# A Nanobody Interface with a Haloferacaceae Ester Cyclase

The target is an ester cyclase from Haloferacaceae.

Target sequence: MAHEAEYRERNERTVRRFFDEFVSGGEYDVADEVLAENYVRHEMGPNPEMTGRDAFVEFIDGFRSGFDDARVDIDELFVGDEYVVVRATERGTHAGEFMGLAPTGETFEVGGIVIHCLEDGKITETYACWDVLGMLRQLGVDPLAATR

Starting nanobody, numbered sequentially along the chain: EVQLLESGGGLVQPGGSLRLSCAASGRTFSINSMGWFRQAPGKGREFVATIGKSGKYTYYGDSVKGRFTISRDNSKNTAYLQMNSLRAEDTAVYYCAALLRMGYPLYEEDNVDYWGQGTQVTVSS

Co-folded model of the target and the binder:
Amino acid sequence: MAHEAEYRERNERTVRRFFDEFVSGGEYDVADEVLAENYVRHEMGPNPEMTGRDAFVEFIDGFRSGFDDARVDIDELFVGDEYVVVRATERGTHAGEFMGLAPTGETFEVGGIVIHCLEDGKITETYACWDVLGMLRQLGVDPLAATR
Amino acid sequence: EVQLLESGGGLVQPGGSLRLSCAASGRTFSINSMGWFRQAPGKGREFVATIGKSGKYTYYGDSVKGRFTISRDNSKNTAYLQMNSLRAEDTAVYYCAALLRMGYPLYEEDNVDYWGQGTQVTVSS
């Protein structure tokens, strides 16, 4: 119906702003418009959940301190009534300190799949899986190479 | 490991200003967020302000918002708290705090990884 198409268009717009303006653009005020206050972020793996919008903004700030040119490009987008699934590519240059690593000057380009859960045009929860091993390898800190 | 050393405390009249510094040493590359808490006599520790690694993300406690400004200089591994329009109720020991993990709010005291020894700020006429 027309109302459901309007919700899907709003959901798509929210997710595109999340990536283009907030994550890639570093416009932290946009987080108030696209994320619910009680937002929860899951990075698939042993890392703990990030609970609350402010925790995730702090995370993005930390990431961008190492990769101030970081950008996420949406490769494919699947828009539903309550979910948006994204296949994406993230790129950046390791020009700043990151997680105890001095800047290497190397670039990375990795793929990921991201699922956003939405209510009332805001993202309430995200599940993300990025190629972290590929990123580390491209930055020259490949744990598998160190074990040889 | 990380060591935090506060400075800049002292006695000031109401309406006055002070600037606190917190110099970090040791494994400073691992520090993500820095911030300030304070403890008034007979009270628990209260969140004051936090700043993210890039210096762009800041967050303030309601009682100091608009009067205090947090900043950091990563080349000196130092965080600063500019305190303006000071009031008697700002009298406290001010503690620097550092948090190594990304994605944890520093305003949650239990998330703090390292504390400084504190510096006394006294606001009285």

Every structure and binding outcome here is a computational prediction, and none comes from an experiment.

## CDR2 and the helix around target Asp61

The first variant makes the swap Tyr57Glu in the starting design, which serves as the reference until another variant improves on it. Binder Tyr57, in CDR2, rests against target Tyr28, Val57, Glu58 and Asp61. The swap is expected to hurt greatly, and no reliable binding arrangement emerges. Glutamate probably fails because it removes a broad aromatic surface and brings negative charge to an acidic patch.

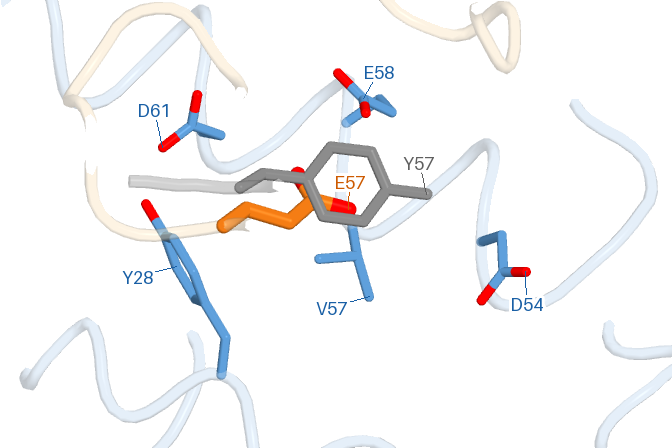
Tyr57Glu, with the old side chain in gray, the new one in orange, and target Tyr28, Asp54, Val57, Glu58 and Asp61 in blue. In every panel, a dashed line is a polar contact in that particular model; a bond that most other predictions lack is treated as absent in the text.

Ser54Pro alters a CDR2 serine that hydrogen-bonds to target Asp61 through both backbone and side chain. The calculation strongly disfavors it and cannot place the nanobody with confidence. Proline has neither an amide hydrogen nor a hydroxyl to offer a carboxylate, and its ring may also distort the turn.

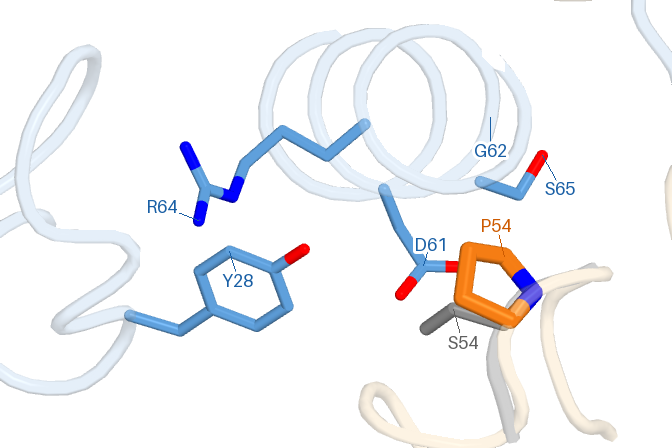
Ser54Pro, laid onto the reference pose, with target Tyr28, Asp61, Gly62, Arg64 and Ser65.

Binder Gly52, which only grazes target Asp61, gains a side chain in Gly52Lys. This is expected to hurt severely, leaving the complex without a dependable model. Although a positive charge might seem to suit the acidic helix, there may be no room for it here.

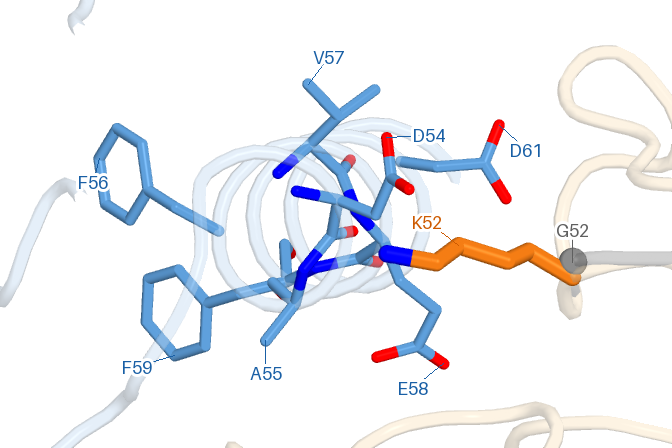
Gly52Lys, superimposed on the reference pose, with target residues including Val57, Glu58 and Asp61.

Lys53Arg exchanges one basic CDR2 residue for another. The lysine forms a salt bridge with target Glu97 and leans on Ser65, while its backbone bonds to Asp61. The variant is disfavored. Arginine keeps the Asp61 and Ser65 contacts but loses the salt bridge, and binder Phe29 parts from target Ala102. Pairing with Glu97 seems to depend on shape and reach as well as charge.

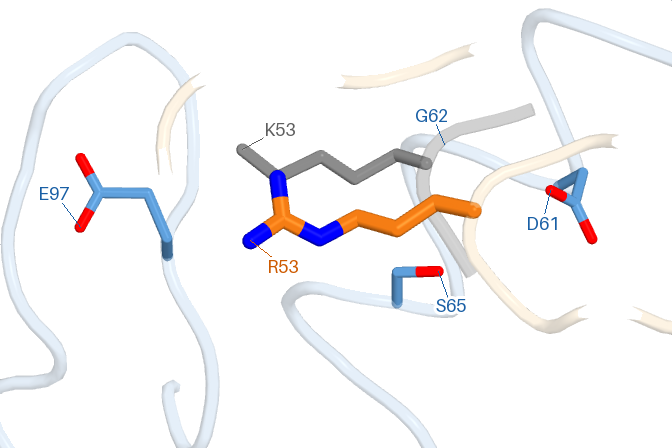
Lys53Arg with target Asp61, Gly62, Ser65 and Glu97.

## Contacts with target Asp54 and Asp61

In CDR3, Tyr107 lies against target Asp54, and Tyr107Phe removes only its hydroxyl. The calculation disfavors this heavily and finds no convincing way to dock the variant. The position may prefer a polar group, but the tyrosine's modelled contact does not explain so large an effect.

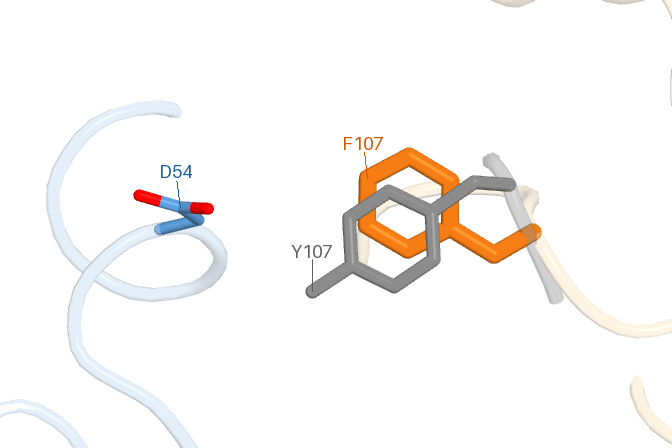
Tyr107Phe beside target Asp54.

Ser54Gly strips the side chain from the CDR2 serine whose hydroxyl and backbone both engage target Asp61. It is expected to hurt. The backbone bond survives, and the backbones of binder Lys56 and Tyr57 now also bond to Asp61. However, the hydroxyl bond is gone, binder Tyr57 leaves target Tyr28, and binder Phe29 leaves target Ala102. The loop appears to rearrange without making up for the serine.

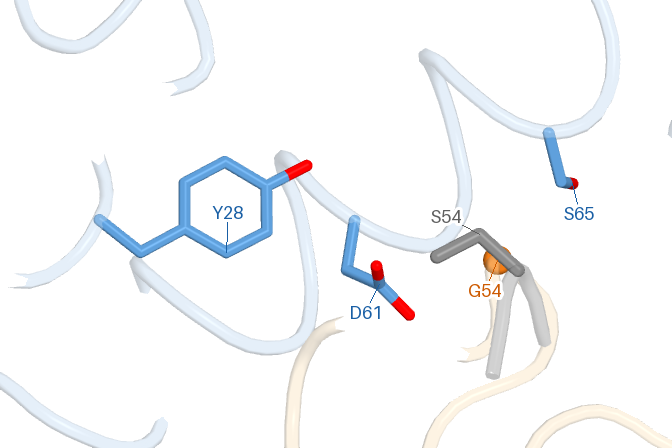
Ser54Gly with target Tyr28, Asp61 and Ser65.

Tyr107Asp puts a short, acidic residue where the CDR3 ring meets target Asp54. The calculation favors it, and this variant becomes the reference. Asp107 makes no lasting target contact. Elsewhere, the backbone of binder Ser54 gains a hydrogen bond to target Ser65 and binder Leu106 settles against target Glu58, while binder Phe29 loses target Ala102. Any benefit is probably indirect, perhaps through the way a polar residue here positions CDR3.

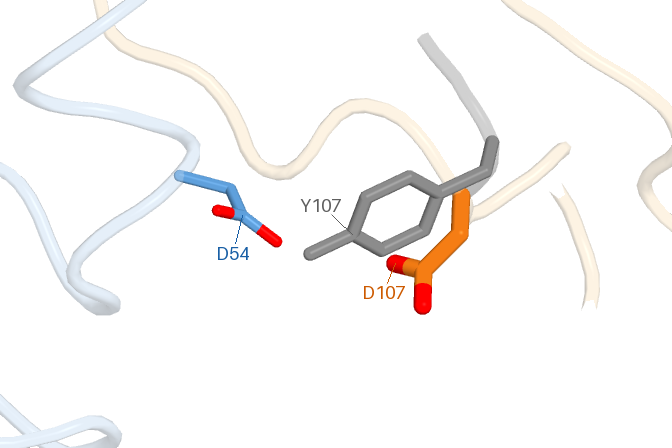
Tyr107Asp beside target Asp54.

## CDR1, target Glu58 and the Gly100 loop

Ser33 of CDR1 hydrogen-bonds to target Glu58, and Ser33Arg replaces it with a long, positive side chain. The swap is expected to hurt badly, and the nanobody's placement becomes uncertain. Arginine can pair with glutamate, but it is probably too large for a gap that serine already spans.

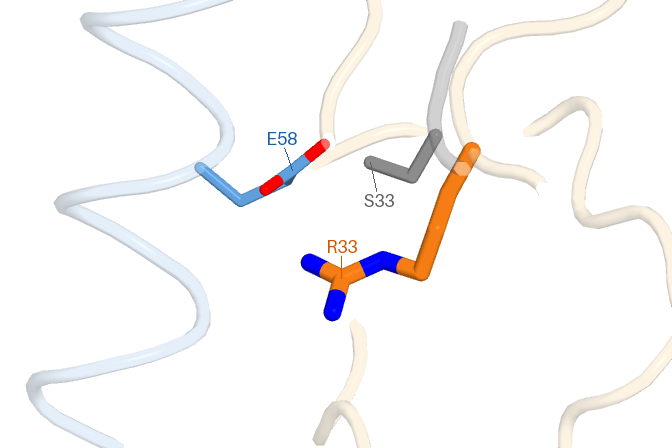
Ser33Arg beside target Glu58.

Ser33Thr adds a methyl group to the same serine, retaining the hydroxyl that bonds to target Glu58. This variant is disfavored by the calculation. The hydrogen bond persists, but binder Leu106 loses its contact with Glu58, suggesting that even a small branch crowds the site.

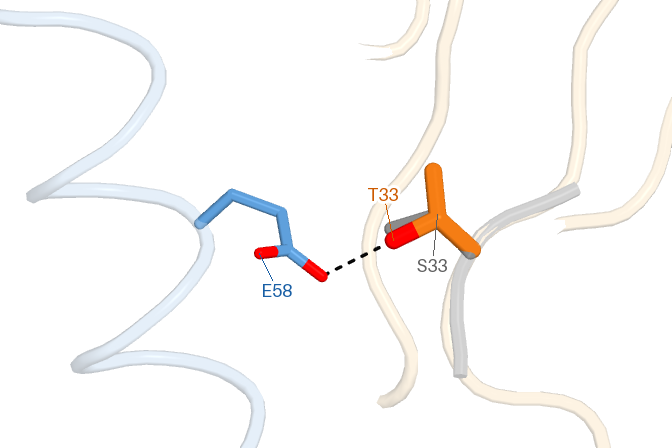
Ser33Thr beside target Glu58.

Phe29Ser trades a CDR1 ring, which lies on target Glu97 and Gly100, for a small polar group. The swap is expected to help and joins Asp107 in the reference. Ser29 forms a hydrogen bond between its own backbone and that of Gly100. Removing the ring plausibly lets the main chains approach each other more closely.

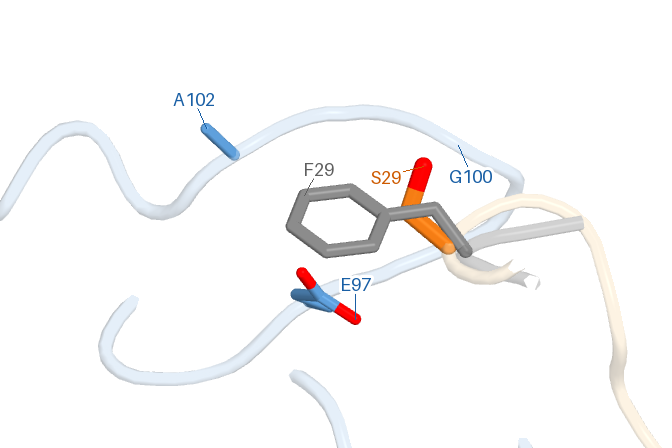
Phe29Ser with target Glu97, Gly100 and Ala102.

Next door, Ser30Leu enlarges a binder residue that just brushes target Gly100. The calculation is essentially indifferent, so the reference keeps serine. Leucine only skims target Met99 and Gly100. Binder Ser29 gains contact with target Glu97, and binder Pro105 with target Ala55, while binder Leu106 loses target Glu58. These small shifts may cancel out.

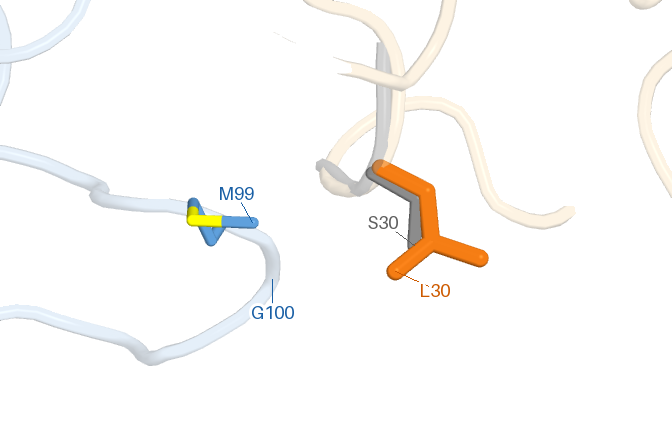
Ser30Leu with target Met99 and Gly100.

Ser33Arg comes up again, now alongside Ser29, and once more removes the hydroxyl that bonds to target Glu58. It is strongly disfavored, with no trustworthy model of the complex. The smaller residue at binder position 29 apparently does nothing to make room for arginine.

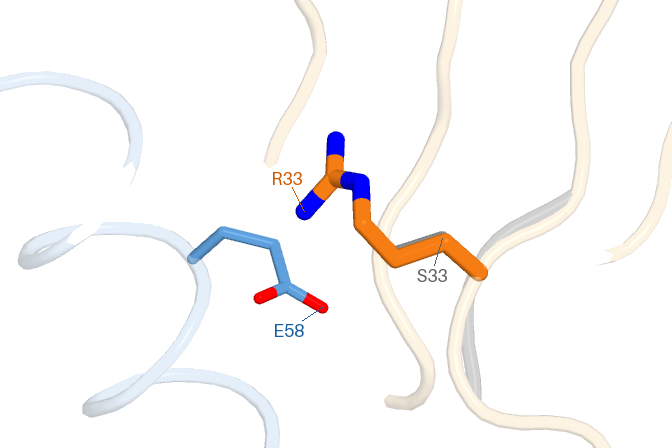
Ser33Arg, laid onto the reference pose, beside target Glu58.

## CDR3 and the surroundings of target Glu58

Leu106Met replaces the branched CDR3 side chain resting on target Glu58 with a more flexible, unbranched one. The swap is expected to hurt. Methionine holds no persistent contact with the target, so it seems to give up leucine's packing and supply nothing in return.

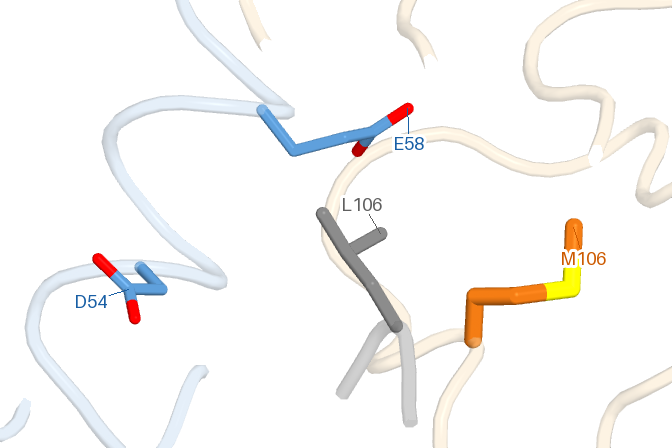
Leu106Met with target Asp54 and Glu58.

Leu99Asn introduces an amide at a CDR3 position where leucine has no sustained contact with the target. Favored by the calculation, it enters the reference alongside Ser29 and Asp107. Asn99 hydrogen-bonds to target Glu58, as the backbone of binder Tyr104 now does too. The backbone of binder Tyr57 bonds to target Asp61 and binder Pro105 meets target Ala55, although binder Leu106 leaves Glu58. The likely gain is a fuller set of donors around the glutamate's carboxylate.

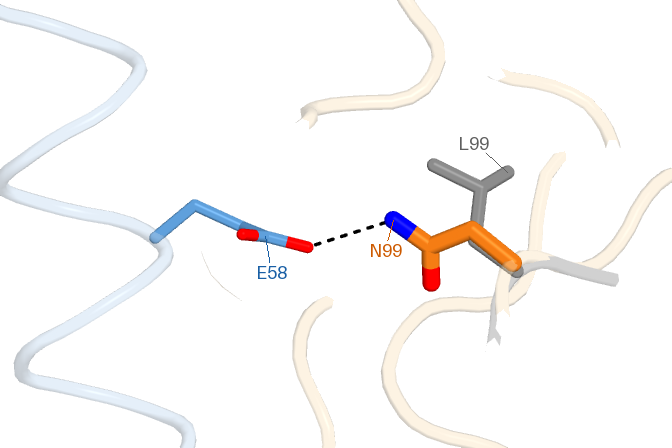
Leu99Asn beside target Glu58.

Gly52Tyr places an aromatic ring on the CDR2 glycine that makes glancing contact with target Asp61. The calculation disfavors it sharply and yields no credible bound arrangement. Since lysine and tyrosine fare alike despite their different chemistry, the position probably needs glycine's small size or backbone freedom.

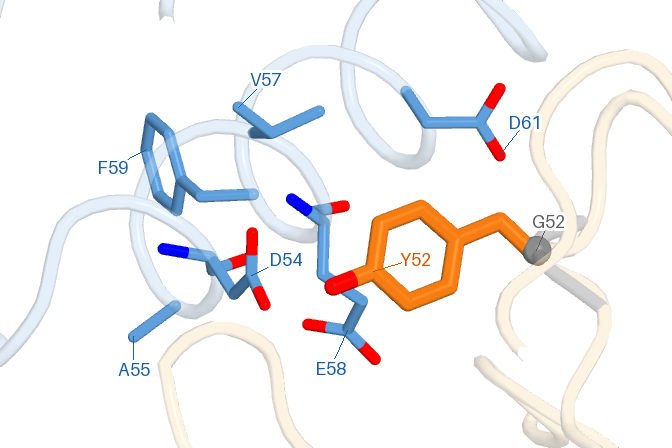
Gly52Tyr, superimposed on the reference pose, with target residues including Val57, Glu58 and Asp61.

Gly103Tyr makes the same exchange in CDR3, where the glycine backbone bonds to target Glu58. It is expected to hurt greatly. The tyrosine reaches target Glu43, Asn47, Pro48, Met50 and Phe59, with a hydrogen bond to Asn47. Binder Tyr59 also meets target Asp54, and the backbone of binder Leu106 bonds to Glu58. Yet binder positions 103 and 32 lose their bonds to Glu58, binder Lys53 loses its salt bridge to target Glu97, and binder Ser29 no longer nestles against target Gly100. The ring seems to win new contacts by displacing more valuable ones.

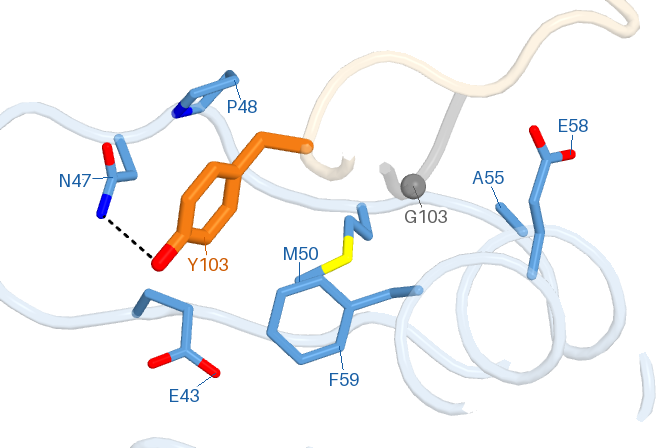
Gly103Tyr with target Glu43, Asn47, Pro48, Met50, Ala55, Glu58 and Phe59.

Ser33Leu substitutes a hydrocarbon side chain for the CDR1 hydroxyl bonded to target Glu58. The variant is heavily disfavored. Leucine touches Glu58 without hydrogen-bonding to it. Binder Ser54 and Tyr57 lose their backbone bonds to target Asp61, and Tyr57 also leaves target Tyr28. Taken with arginine and threonine, this points to a tight site that suits a small donor.

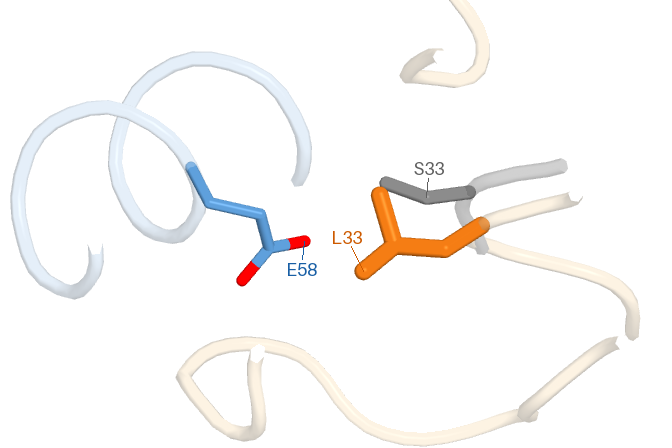
Ser33Leu beside target Glu58.

Arg101Lys preserves the charge of a CDR3 residue in marginal contact with target Pro48 and Glu58. It is expected neither to help nor to hurt appreciably, and the reference retains arginine. Lysine keeps only a faint contact with Glu58, so neither side chain appears to contribute much direct packing.

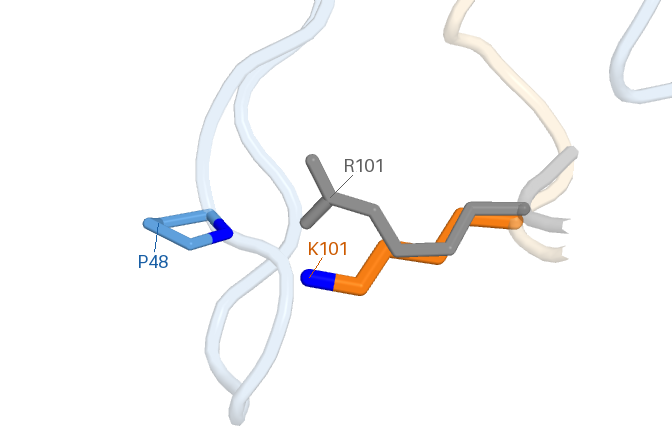
Arg101Lys near target Pro48.

## The interface as a whole

The best design combines Tyr107Asp, Phe29Ser and Leu99Asn. The calculation strongly favors it over the starting nanobody and models its interface with confidence.

Final sequence: EVQLLESGGGLVQPGGSLRLSCAASGRTSSINSMGWFRQAPGKGREFVATIGKSGKYTYYGDSVKGRFTISRDNSKNTAYLQMNSLRAEDTAVYYCAANLRMGYPLDEEDNVDYWGQGTQVTVSS

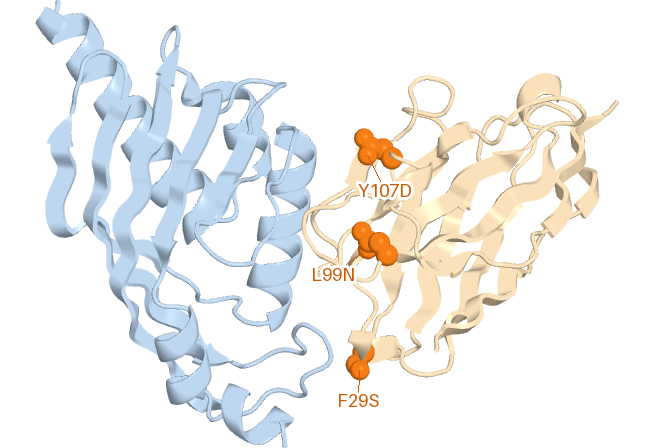
The final complex, with the target in pale blue, the binder in pale orange, and side chains that differ from the start as orange spheres.

The predictions favor a binder that surrounds target Glu58 and Asp61 with compact hydrogen-bond donors. Glu58 takes the side chains of binder Asn32, Ser33 and Asn99 and the backbones of Gly103 and Tyr104. Asp61 takes the hydroxyl of binder Ser54 and the CDR2 backbone.

Around this core, the calculation prefers tyrosine at binder position 57 to cover the helix and target Tyr28, lysine at 53 to pair with target Glu97, and a small residue at 29 whose backbone can meet target Gly100. Aspartate is favored at binder position 107 for unclear reasons, despite the like charge of nearby target Asp54. Binder Lys56 engages target Gly26 and Tyr28, and binder Met102 sits against target Phe59, Gly62 and Phe98, though no variant tests either.

The predictions disfavor added bulk at binder positions 33, 52 and 103, even when it brings complementary charge or extra contacts. They also argue against proline or glycine at 54, glutamate at 57, methionine at 106 and phenylalanine at 107. Against this acidic helix, small neutral donors in the right places are expected to help more than newly added long, positive side chains.